User: The target is a 5'-nucleotidase C-terminal domain-containing protein from Vibrio: DLLDVKVSSTDGKLEGDRGVVRSQQTNLGHLLGEAYRTYELVKADFGVMNSGGVRDSIQAGDITYRDVLTVQPFGNFVTKATMTGKEVKEYLDVVATKSAGSGAYAQLDNITLDVDCDAGSVTITDINGKGFNLDATYTFAVISFSAAGGDDYPVIQVESTQMTDASVLREFFVNNPQISADSYNKNLDNIKYFSNSQAVKGCPATGSSYSTPYALTRMVL

The starting minibinder is: MEEIFKQMIQAVIDGDKERFDELSKQIDFPEYLEFLAQLQEQAKTFTKKQFENYIRIMNAQQDKQ

Where do they meet?

Advisor: The binder's third and fourth helices cover the target's Tyr65, Leu69 and Thr70, its Pro73–Phe77 loop, Phe145, Gln162 and Thr164. All structures and effects described here are computational estimates rather than measurements. Each mutant is compared with the template, the best design so far.

User: Binder Tyr32 grazes target Pro73, while binder Gln65 hydrogen-bonds to Arg55 and rests on Phe74. Would one anticipate a drop in predicted binding from p.Tyr32Trp with p.Gln65Asn?

Advisor: No, much better binding is predicted, and this becomes the template. Trp32 hydrogen-bonds to the target's Pro73 backbone, and binder Phe29 gains Pro73 contact. Asn65 only brushes Arg18 and Arg55, and binder Met58 eases off Phe74. The new bond may help, but neither mutation is tested alone.

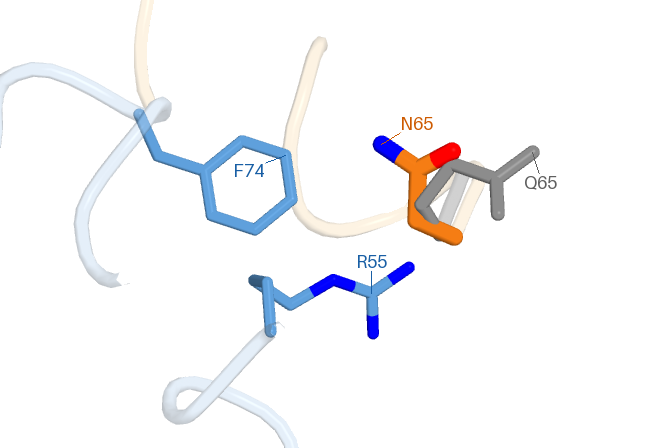
Binder p.Gln65Asn near target Arg55 and Phe74, with the old side chain gray, the new one orange and target residues blue. Dashes in these pictures mark polar contacts in a single prediction; the text counts only contacts that most of the models share.

User: Binder Asn59 skims target Asn76, Ser144, Phe145 and Ala148; binder Gln61 skims Phe74. Is p.Asn59Lys with p.Gln61Asn an improvement?

Advisor: No, a large predicted regression. The mutant has no reliable placement, leaving the cause unclear.

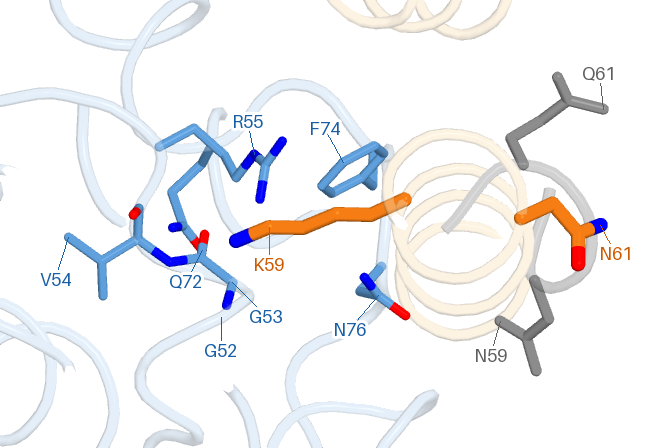
Binder p.Asn59Lys and p.Gln61Asn overlaid on the template's pose, near target Phe74 and Asn76.

User: Binder Ala37 sits against target Tyr65. Is p.Ala37Ile likely to hurt?

Advisor: Yes, it is predicted to hurt badly. Ile37 reaches target Leu3, Tyr65 and Leu69, but the binder shifts and its Leu33 loses Thr70. The branched side chain seems too bulky here.

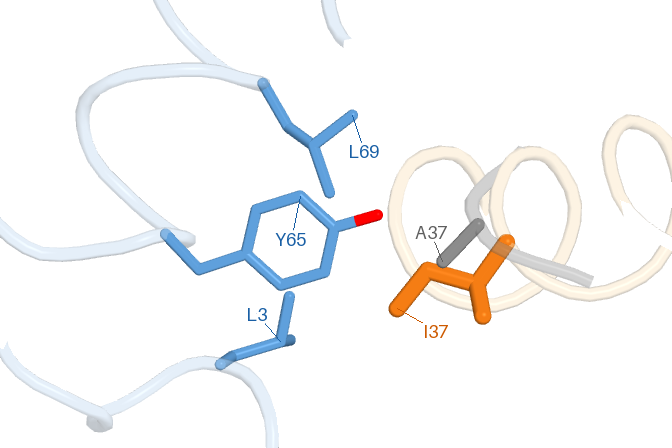
Binder p.Ala37Ile with target Leu3, Tyr65 and Leu69.

User: Binder Gln42 has no lasting target contact, and binder Phe51 lies against Phe77 and Gln162. Does p.Gln42Glu with p.Phe51Leu undermine the template?

Advisor: No, it is predicted to build on it, and both mutations carry forward. Glu42 also stays clear, while Leu51 keeps the same partners. Leucine may fit more comfortably, but the contacts don't explain the gain.

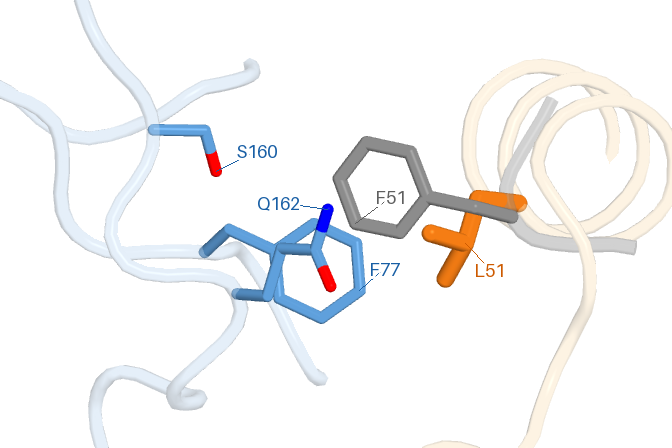
Binder p.Phe51Leu with target Phe77 and Gln162.

User: Binder Gln61 brushes target Phe74; binder Gln62 nestles against Phe74 and Phe145 and hydrogen-bonds to Asn76. Would p.Gln61Lys with p.Gln62Lys beat the template?

Advisor: Probably not; it is predicted to fall far short, with no dependable binding arrangement. Lysine may suit Gln62's aromatic surroundings poorly, though either mutation could be responsible.

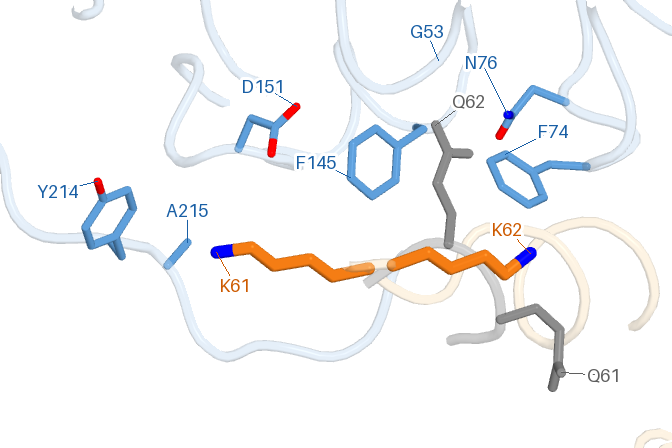
Binder p.Gln61Lys and p.Gln62Lys near target Phe74, Asn76 and Phe145.

User: Binder Leu33 covers target Leu69 and Thr70, and binder Leu51 meets Phe77 and Gln162. What would you expect from p.Leu33Tyr with p.Leu51Glu?

Advisor: Much weaker predicted binding. Tyr33 touches target Leu3 and Leu69 but not Thr70. Glu51 keeps Phe77 and hydrogen-bonds to Ser160 and Gln162. Binder Gln40 trades its Tyr65 bond for contacts along Gln162–Thr164, and binder Phe29 loses Thr70 and Pro73. The new polar bonds apparently cannot repay the disrupted packing.

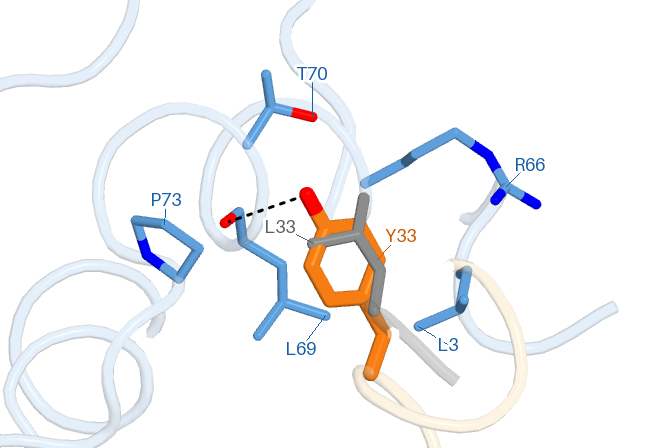
Binder p.Leu33Tyr with target Leu3, Leu69 and Thr70.

User: Binder Asn59 now rests against target Phe145. Would one anticipate weaker predicted binding from p.Asn59Phe?

Advisor: No, better binding is expected, making this the template. Phe59 spreads across target Phe145, Ala148 and Gly150, probably burying nonpolar surface that asparagine leaves exposed.

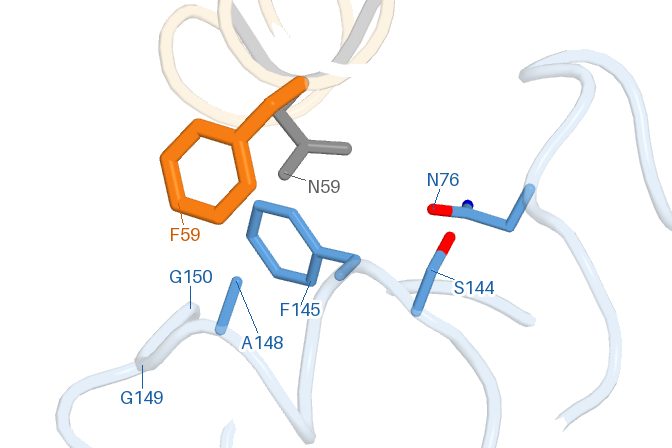
Binder p.Asn59Phe with target Phe145, Ala148 and Gly150.

User: With binder Phe59 covering that patch, is p.Phe59Ala an improvement?

Advisor: No, a predicted regression. Ala59 makes no sustained target contact, supporting the idea that the ring's coverage matters.

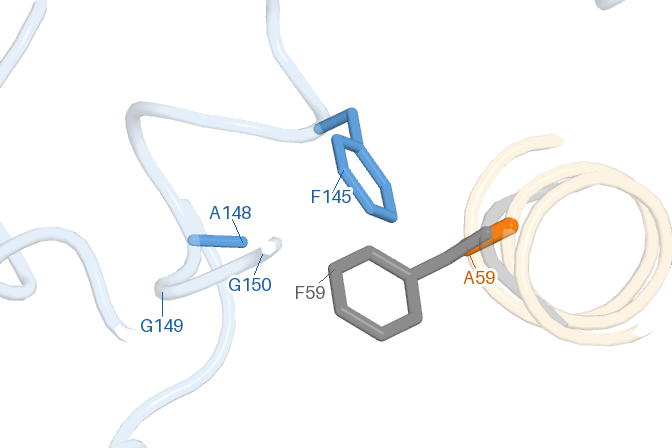
Binder p.Phe59Ala near target Phe145, Ala148 and Gly150.

User: Binder Glu34 grazes target Leu3, and binder Leu36 sits on Leu69 and Pro73. Is p.Glu34Leu with p.Leu36Glu likely to hurt?

Advisor: Yes, it is expected to hurt a great deal. Leu34 settles against target Leu3, and binder Phe59 adds Gly149. Glu36 keeps Pro73 and hydrogen-bonds to the Gly75 backbone but leaves Leu69. Binder Leu33 loses Thr70, and binder Gln40 its Tyr65 bond. Burying a charge at position 36 is a plausible cause.

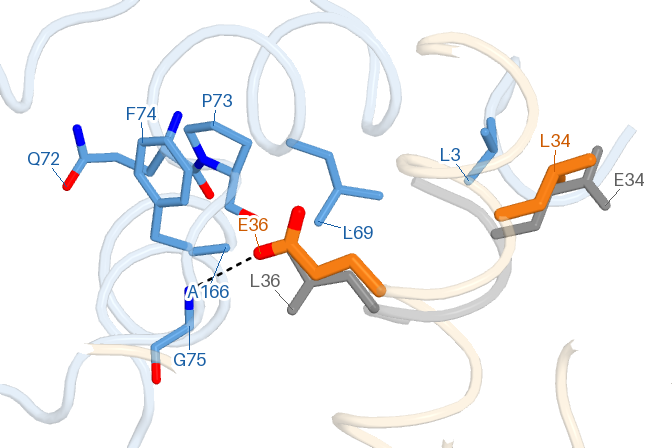
Binder p.Glu34Leu and p.Leu36Glu with target Leu3, Leu69, Pro73 and Gly75.

User: Binder Gln40 lies against target Thr164 and hydrogen-bonds to it, Tyr65 and Ser167. Does p.Gln40Arg undermine the template?

Advisor: Yes, severely, according to the prediction, which finds no convincing placement. Glutamine's amide both donates and accepts hydrogen bonds; the longer, charged arginine probably cannot reproduce that network.

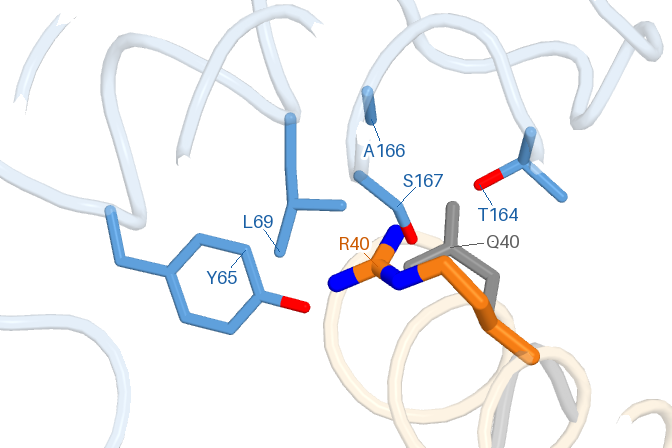
Binder p.Gln40Arg overlaid on the template's pose, near target Tyr65, Thr164 and Ser167.

User: Binder Met58 skims target Phe74, and binder Phe59 covers Phe145, Ala148 and Gly150. Would p.Met58Phe with p.Phe59Ala beat the template?

Advisor: Probably not; it is expected to fall far short. Phe58 only brushes target Phe74 and Gly75, Ala59 hardly reaches Phe145, and binder Phe29 loses Thr70. The drop exceeds that from p.Phe59Ala alone, suggesting that Phe58 adds a cost.

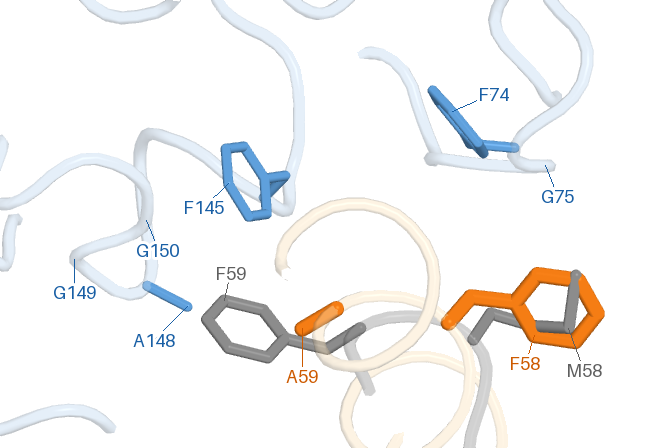
Binder p.Met58Phe and p.Phe59Ala near target Phe74, Gly75 and Phe145.

User: Binder Leu36 contacts target Leu69 and Pro73; binder Gln62 contacts Phe74, Asn76 and Phe145. What would you expect from p.Leu36Arg with p.Gln62Gly?

Advisor: Far weaker predicted binding, with the binder's position uncertain. Arginine brings charge to a nonpolar patch, while glycine removes a side chain and can loosen a helix. Either could explain it.

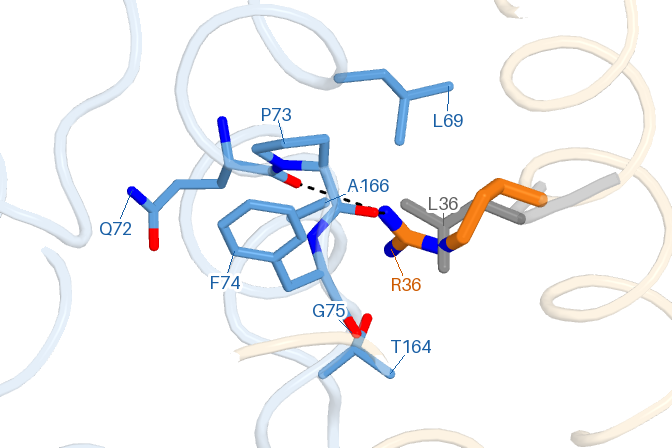
Binder p.Leu36Arg near target Leu69 and Pro73.

User: Binder Gln62 touches target Phe74 and Phe145 while hydrogen-bonding to Asn76. Would one anticipate a drop in predicted binding from p.Gln62Leu alone?

Advisor: Yes, predicted binding is much weaker. Leu62 keeps both aromatic neighbors but cannot bond to Asn76, which suggests that this polar link is important.

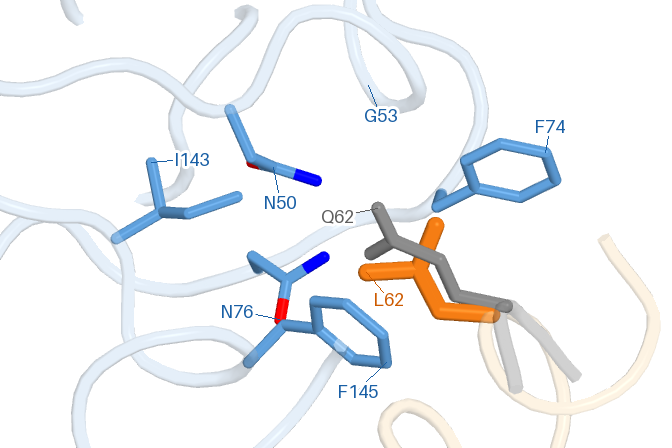
Binder p.Gln62Leu with target Phe74, Asn76 and Phe145.

User: Given those same contacts for binder Gln62, is p.Gln62Phe an improvement?

Advisor: No, a large predicted regression, without a trustworthy docked structure. Phenylalanine also lacks the amide for target Asn76 and may crowd the site.

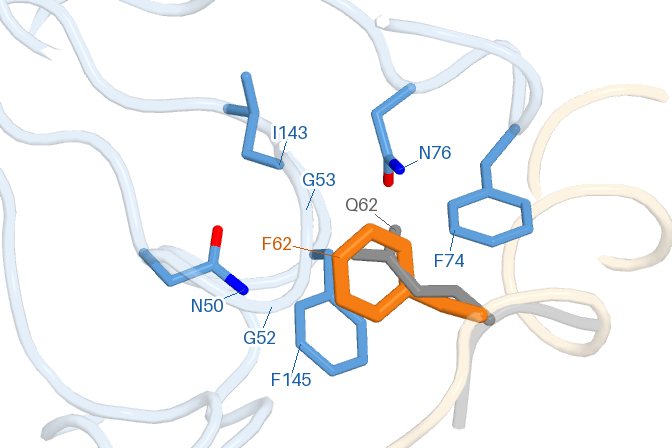
Binder p.Gln62Phe near target Phe74, Asn76 and Phe145.

User: The binder's terminal Asn65 now leans on target Phe74. Is p.Asn65Asp likely to hurt?

Advisor: No, predicted binding stays about the same, so the template keeps Asn65. Asp65 swaps that contact for salt bridges with target Arg22 and Arg55. At a flexible chain end, these may barely offset the cost of displacing water.

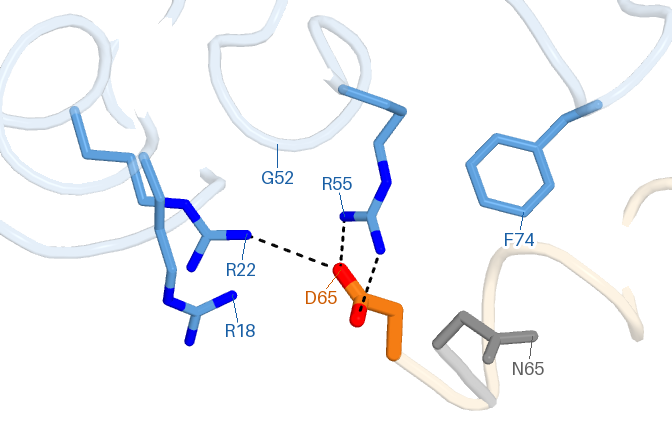
Binder p.Asn65Asp with target Arg22, Arg55 and Phe74.

User: Binder Leu33 spans target Leu69 and Thr70; binder Phe59 covers Phe145, Ala148 and Gly150. Does p.Leu33Val with p.Phe59Trp undermine the template?

Advisor: Yes, predicted binding falls sharply. Val33 keeps only target Leu69, Trp59 retains phenylalanine's partners, and binder Glu34 moves against Leu3. Losing Thr70 may matter, though tryptophan's bulk could also contribute.

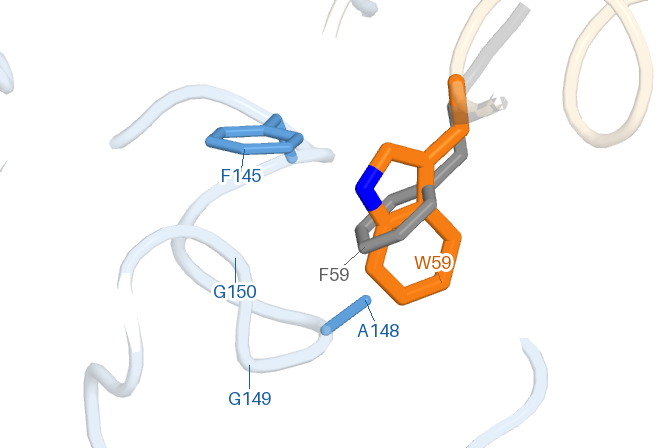
Binder p.Phe59Trp with target Phe145, Ala148 and Gly150.

User: Which design comes out best?

Advisor: The one carrying p.Tyr32Trp, p.Gln42Glu, p.Phe51Leu, p.Asn59Phe and p.Gln65Asn. It has a confidently modelled interface and is predicted to bind far better than the starting design: MEEIFKQMIQAVIDGDKERFDELSKQIDFPEWLEFLAQLQEEAKTFTKKQLENYIRIMFAQQDKN

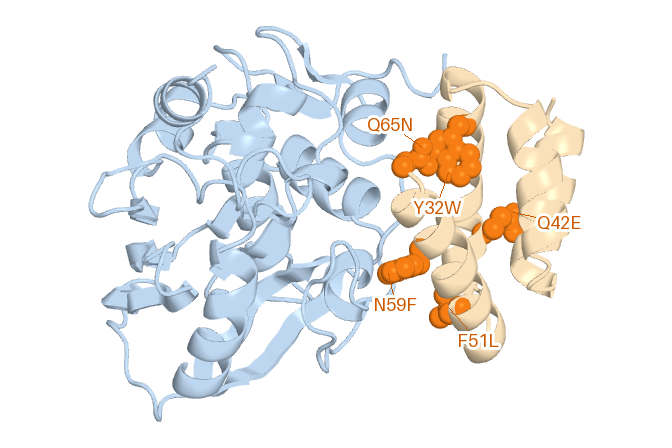
The final complex, with the target pale blue, the binder pale orange and side chains that differ from the start as orange spheres.

User: What does this target want from a binder?

Advisor: The predictions favor nonpolar packing anchored by well-placed hydrogen bonds. On the binder's third helix, that means Phe29, Leu33 and Leu36 over target Leu69, Thr70 and Pro73, with a small Ala37 against Tyr65. Trp32 bonds to the target's Pro73 backbone, and Gln40 to Tyr65, Thr164 and Ser167.

On the fourth helix, they favor Leu51, Tyr54 and Ile55 around target Phe77, with Tyr54 bonding to the Gly75 backbone. Binder position 59 suits phenylalanine over target Phe145, Ala148 and Gly150, and position 62 suits glutamine for Asn76. Position 65 accepts asparagine or aspartate. Binder Phe29, Tyr54 and Ile55 are never varied, so their roles rest on contacts alone.

The predictions argue against extra bulk at binder position 37, arginine at 40, alanine at 59 and replacing Gln62. Less certainly, since the evidence comes from paired mutations, they disfavor resizing Leu33 or putting charge at 36 or 51. New contacts offer little when they displace the packing and hydrogen bonds already there.